# Side-chain requirements of a minibinder for a bacterial FeS cluster biogenesis domain

## The starting design

The starting design is a 69-residue minibinder that lays two strands and a helix against a bacterial FeS cluster biogenesis domain-containing protein.

Target sequence: MLTVSESALEQIAAYFKGKDVSPIRIFLNHGGCSGPSLGLALDDPKETDETIKVNDFTFTVDKALLQQVQPVNIDFRQYGFKIDCSVDFGGGCGSSCPSKGCCGS

Starting binder sequence: SNRPLKPPMFLPFRPADDPKSSYAIAVTPDRTIAENLEYVRRILERAYGPDSEDFRRTFAMHRRMIENN

Predicted starting complex, target first:
């Protein structure tokens, strides 16, 4: 399940203004010391993807990833696009390391 | 420089006050490198504080991503 807020849709529309609209991929970004996070990219759907149309925009995401992290919510907040999911990535290496943002140091 | 403009980048980070959430900052080739860097810098300063190690590390990473694209 994917939800996209009105504010996020408005910002996406502004981003594509004057450009060819492209599908938006939701993907797992391996952040190293910060831990994994969900990210956004422009990409075409793959055979293993789930595609979700919201307004005039198409979101694509790997089916296996979506099963693991759903429900996914995309909002636009004070820091940019906020991507929420069911998985707590903040419990990993980055936030729990007392001396550095990396594990093992 | 020597190449056509690249597609826009979405720069990931997790703010200290909401570490469970993934955020993405959209930068665009319609702006200069300096304009994109200033936009990213202002967001990260709000998210981490201007003197934090998290700010310095994350901004350095994002700057490298922007400049190497």
């Amino acid at each position: 399940m994917l939800t996209v807020s009105e504010s996020a849709l408005e910002q996406i529309a502004a981003y594509f203004k004057g450009k060819d609209v492209s599908p938006i991929r939701i993907f797992l970004n391996h952040g190293g010391c910060s831990g994994p996070s969900l990210g956004l990219a422009l990409d075409d759907p793959k055979e293993t993807d789930e595609t979700i149309k919201v307004n005039d925009f198409t979101f694509t995401v790997d089916k296996a990833l979506l099963q693991q992290v759903q429900p996914v919510n995309i909002d636009f907040r004070q820091y940019g696009f906020k991507i929420d999911c069911s998985v707590d990535f903040g419990g990993g290496c980055g936030s729990s390391c007392p001396s550095k943002g990396c594990c093992g140091s | 420089s020597n190449r056509p403009l690249k597609p826009p980048m979405f720069l990931p980070f997790r703010p200290a006050d909401d570490p469970k959430s993934s955020y993405a900052i959209a930068v665009t080739p319609d702006r200069t490198i300096a304009e994109n860097l200033e936009y990213v810098r202002r967001i990260l300063e709000r998210a981490y504080g201007p003197d934090s190690e998290d700010f310095r590390r994350t901004f350095a990473m994002h700057r490298r991503m922007i400049e190497n694209n």

All structures and binding outcomes described here are computational predictions, and none has been measured.

The binder's second strand pairs with a target strand, S22 and A24 forming backbone hydrogen bonds with target I83 and F81. On the first strand, F10 rests on the target's hydrophobic L40, L42 and F81. Binder F13, Y23, I43 and A47 gather around Y79, on a target loop. Every mutation is made in the binder, and each variant is built on and compared with the running best.

## The first strand and flanking positions

P7R/A16K replaces two loop residues that have no steady contact with the target. The pair merits attention because it is predicted to improve binding, and it becomes the running best. Neither new side chain settles on the target, so the contacts do not explain the gain.

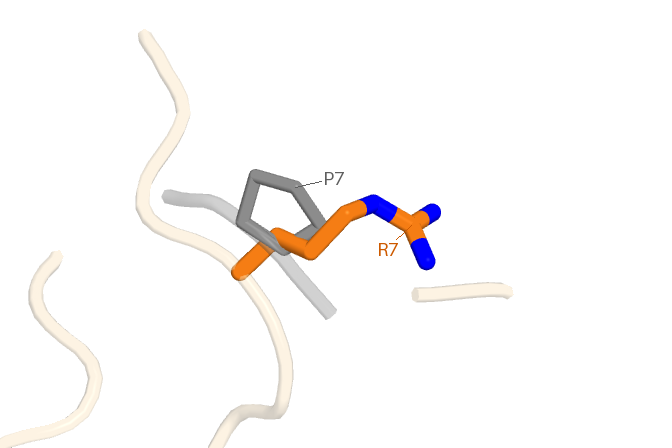
P7R, with the old side chain in gray and the new one in orange; target residues, blue in the close-ups, are too distant to appear here. Here and below, any dashes link polar atoms that lie close in one sampled model; the text goes by what most predictions agree on, which may be fewer bonds.

R14Q/A26Y alters an arginine that bonds to the target's P36 backbone and touches S37 and F89, and an alanine lying against target Y15 and F81. With these mutations, the binder likely ranks alongside the running best, which is retained. Q14 bonds to target S34 and still touches S37, while Y26 keeps only Y15. Gains and losses may cancel.

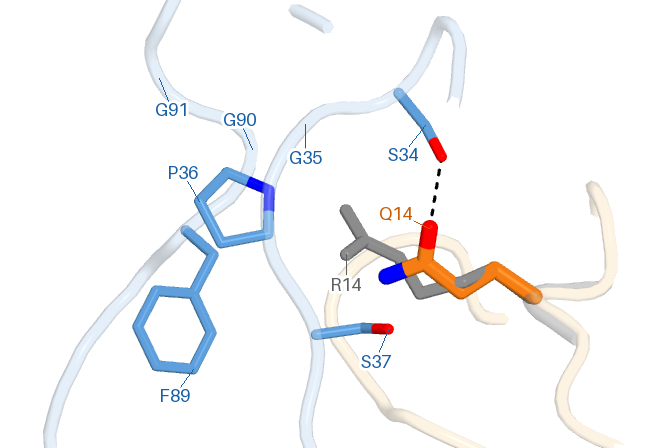
R14Q beside target S34, P36, S37 and F89.

P12V replaces a first-strand proline that only grazes target N29. Put simply, the binder is predicted to hold the target more tightly, and V12 is carried forward. The valine sits on target G39, and binder Y23 gains contact with R77 and G80. Valine suits a strand better than proline does, and plausibly fills the space left by the target glycine's lack of a side chain.

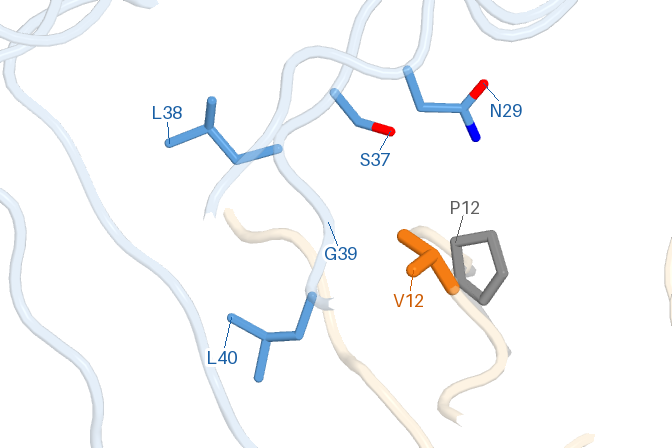
P12V with target N29, S37, L38, G39 and L40.

## The helix, the second strand and the adjoining loops

I43T changes a helix residue that leans on target Y79. The model indicates that the interface stays about as strong, so I43 remains. Threonine still reaches Y79, now joined by binder R46, suggesting that a smaller branched side chain suffices.

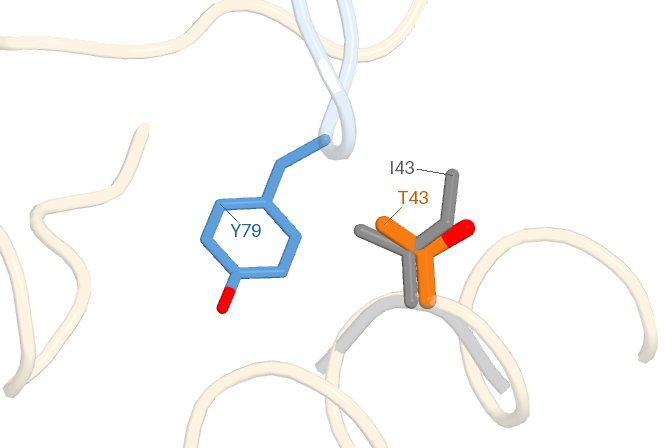
I43T next to target Y79.

R14K/S22L changes the arginine, now bonded to the backbone of target S34, P36 and G90, and a serine that bonds to the L38 backbone and pairs with I83. When introduced together, these mutations are predicted to impair binding, and they are discarded. K14 keeps only the G90 bond. L22 contacts target S37 and L38 but loses the hydrogen bond to L38, and binder V12 leaves G39. These losses may outweigh the added packing, although neither mutation is isolated.

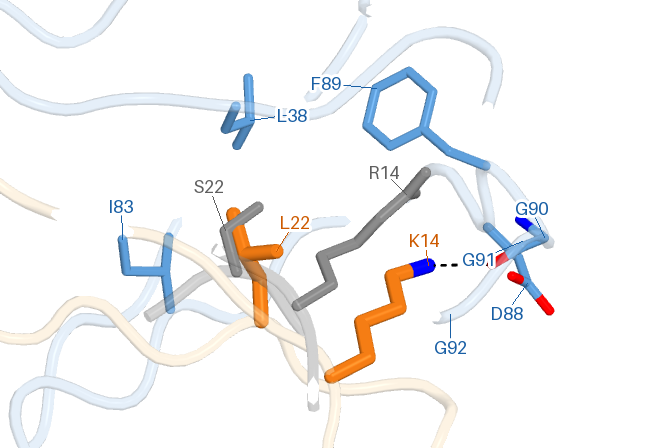
R14K/S22L among target L38, I83, F89 and G90.

A26G removes the methyl group that touches target Y15. The change is informative because predicted binding hardly moves, and A26 stays. Glycine only brushes Y15, so this contact probably contributes little.

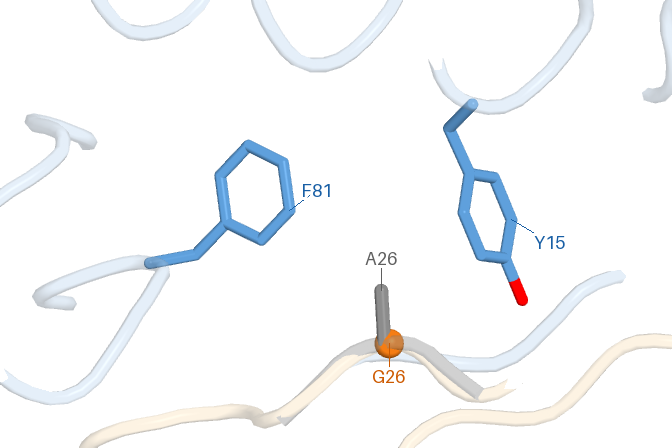
A26G near target Y15 and F81.

F13K/Y23F alters two aromatic residues on target Y79, of which Y23 also touches R77, G80 and K82. With this pair, the binder likely ranks far below the running best, and it is dropped. No reliable bound arrangement emerges. Trading a ring for a charge beside Y79 is a plausible cause, but loss of the tyrosine hydroxyl cannot be excluded.

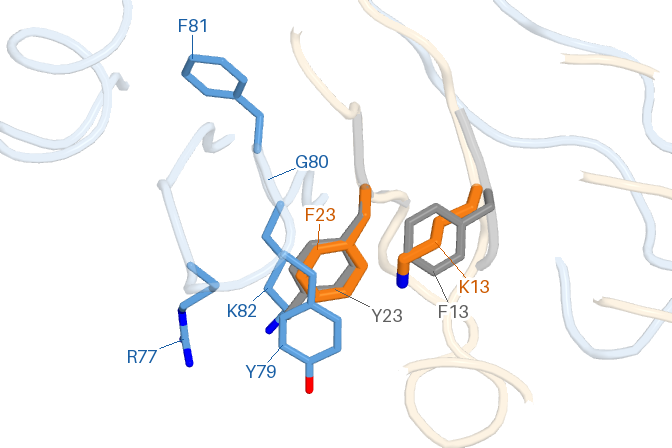
F13K/Y23F with target R77, Y79, G80 and K82.

D30K reverses the charge of a loop residue that forms a salt bridge with target K19. In short, the binder is expected to hold about as well as before, and D30 is kept. The lysine bonds to the target's K17 backbone instead, suggesting that the salt bridge is replaceable.

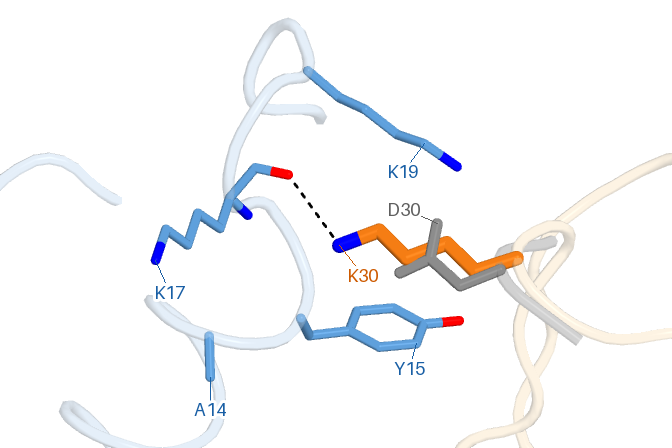
D30K near target K17 and K19.

S22F returns to the serine that bonds with target L38 and I83. The model leaves interface strength about unchanged, so S22 stays. Phenylalanine preserves the I83 pairing and lies against target S37, L38 and F89, perhaps offsetting the loss of the L38 hydrogen bond and of V12's contact with G39.

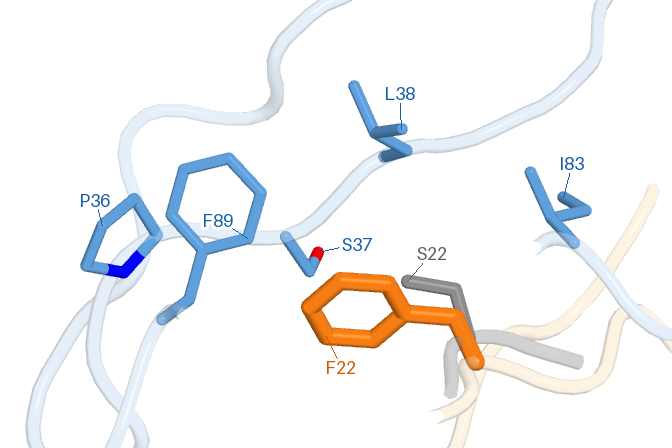
S22F with target S37, L38, I83 and F89.

K6R/R14K combines a loop position lacking steady target contact with the arginine that bonds to the target's S34, P36 and G90 backbone. Introduced into this binder, the pair is predicted to improve binding, and it becomes the running best. R6 makes no steady contact, and K14 rests on target S34 and S37 without those bonds. Binder P19 gains contact with target D88, and K20 forms a backbone bond with C85. This extended pairing may explain the gain, although neither mutation can be credited alone. It also suggests that lysine at 14 was not by itself the problem in R14K/S22L.

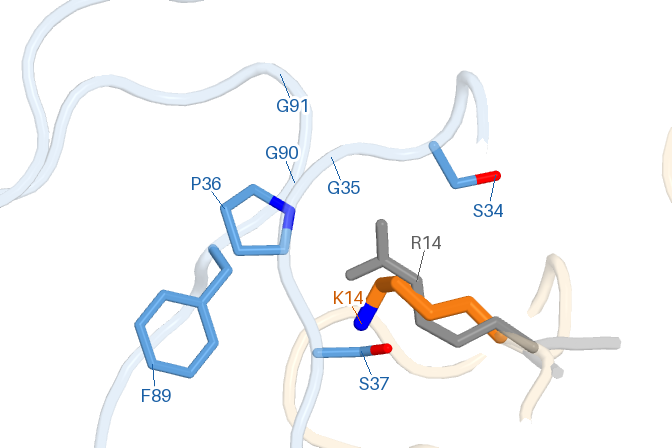
R14K beside target S34, P36, S37 and G90.

## The surfaces around target F81 and Y79

F10L replaces the ring that spans target Y15, L40, A41, L42 and F81. The mutation is instructive because it sharply impairs predicted binding, and it is discarded. Leucine keeps the strand contacts but loses Y15, and the bond between binder K20 and target C85 disappears. This broad hydrophobic patch appears to need the reach and flat face of phenylalanine.

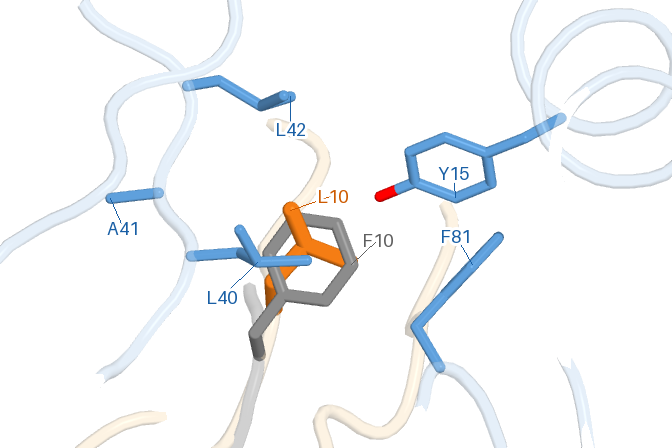
F10L against target Y15, L40, A41, L42 and F81.

I25A/A47R changes a strand residue that scarcely reaches target Y79 and a helix alanine in direct contact with it. With both mutations, the binder likely ranks far below the running best, which stands. A25 has no steady contact, and R47 touches Y79 while binder F13 loses it. The arginine may crowd the site, although shortening I25 could also loosen the binder's fold.

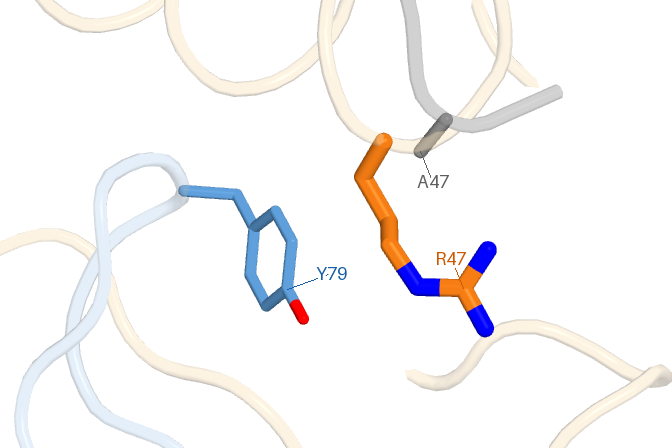
A47R next to target Y79.

F13L changes the first-strand ring on target Y79, this time alone. Put simply, the binder is predicted to hold less tightly, and F13 is retained. Leucine still meets Y79, but binder V12, K14 and K20 lose contacts with target G39, S34 and C85, respectively. The ring may therefore help position the surrounding segment.

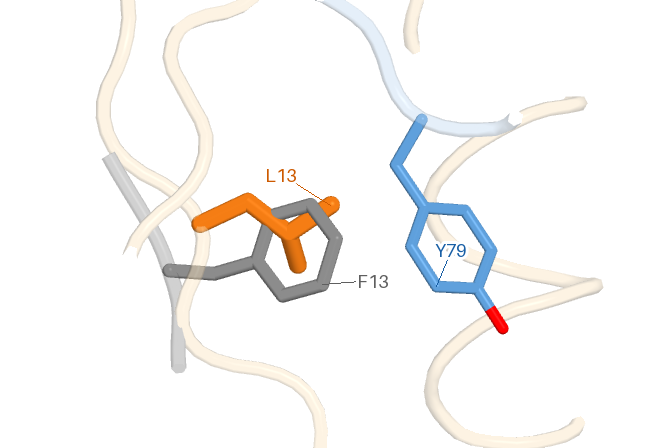
F13L next to target Y79.

A47I enlarges the alanine facing target Y79. The model predicts a much weaker interface, and the mutation is dropped. Isoleucine touches Y79, but binder F13 again loses that contact. Since a charged and a hydrophobic replacement share this effect, size is the likely difficulty at position 47.

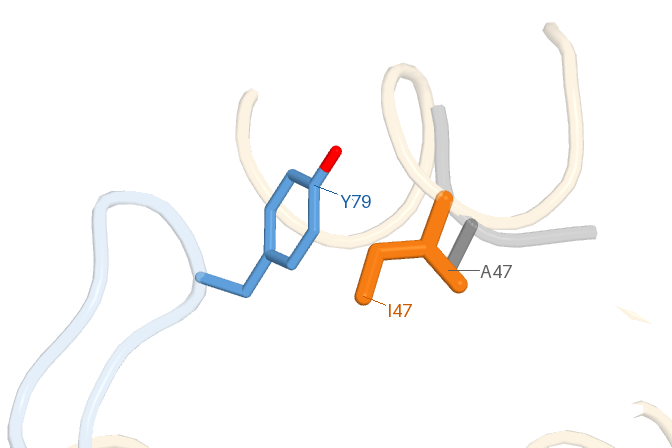
A47I next to target Y79.

S22T/Y23W alters the serine bonded to target L38 and I83 and the tyrosine lying across R77, Y79, G80 and K82. When introduced, these mutations impair predicted binding, and neither is kept. W23 retains the tyrosine's partners, while T22 touches target S37 but loses the L38 bond, and binder V12 and K14 lose their contacts. The added bulk may shift the first strand, although S22F lost the L38 and G39 contacts without a clear penalty.

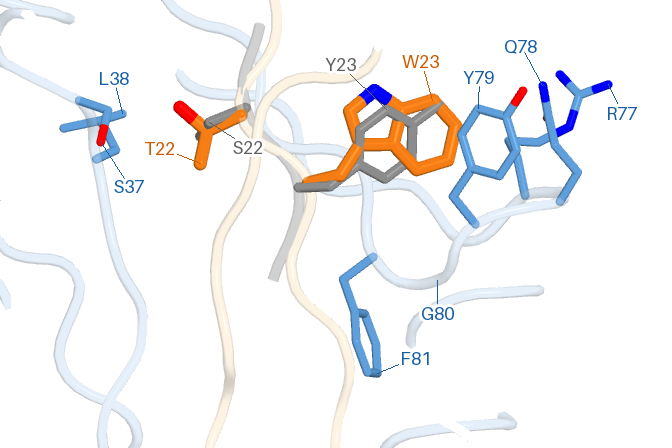
S22T/Y23W with target S37, L38, R77, Y79 and G80.

K20A/A24G shortens a lysine that pairs with target C85 and lies along S86, V87 and D88, and an alanine that pairs with F81 and touches L40. The pair is notable because predicted binding falls steeply, and it is discarded. The model finds no dependable placement for the binder. Both mutations remove packing, and glycine may also destabilize the paired strand, but their effects cannot be separated.

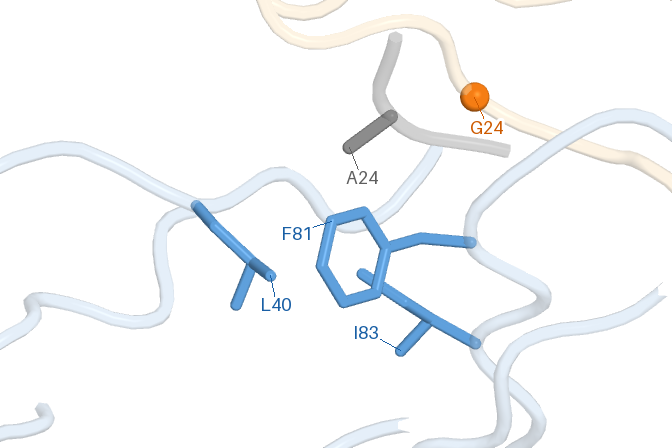
A24G near target L40, F81 and I83.

M9W/F13W enlarges a methionine that skims target Y15 and the phenylalanine on Y79. With these mutations, the binder likely ranks far below the running best, and they are rejected. W9 makes a backbone hydrogen bond to Y15 and W13 still meets Y79, but binder Y23 loses target G80 and R46 loses its bond to the Q78 backbone. The larger ring at 13 may displace this loop, although W9 could contribute.

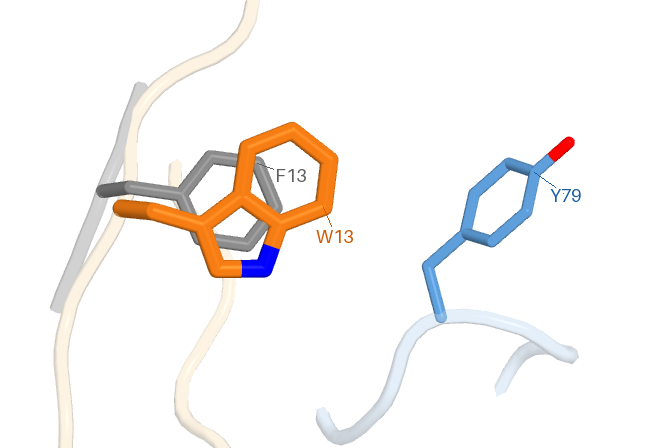
F13W next to target Y79.

## What the target wants from a binder

The best design overall carries K6R/P7R/P12V/R14K/A16K and is predicted to bind far better than the starting design, with a confidently modelled interface.

Final binder sequence: SNRPLRRPMFLVFKPKDDPKSSYAIAVTPDRTIAENLEYVRRILERAYGPDSEDFRRTFAMHRRMIENN

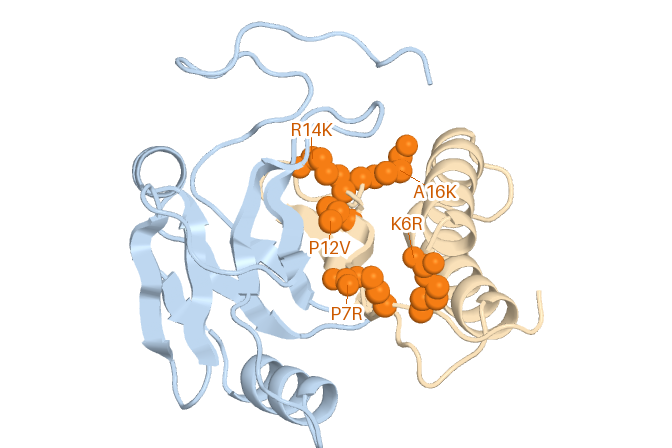
The final complex, with the target in pale blue, the binder in pale orange and the side chains that differ from the start as orange spheres.

The predictions favor a binder whose backbone pairs with target F81, I83 and C85 through A24, S22 and K20. They favor phenylalanine at binder position 10, covering the hydrophobic patch from target Y15 to F81, and valine over proline at 12, above target G39. Around target Y79, they favor phenylalanine at 13 and a small alanine at 47, with tyrosine at 23 supported only by paired mutations. The basic loop residues R6, R7, K14 and K16 accompany predicted gains, but their individual roles are unresolved.

Binder positions 26, 30 and 43 tolerate the replacements tried, and 22 accepts phenylalanine. The changes to avoid, on these predictions, are leucine in place of the ring at 10 or 13, bulk at 47, and trimming K20 and A24 together.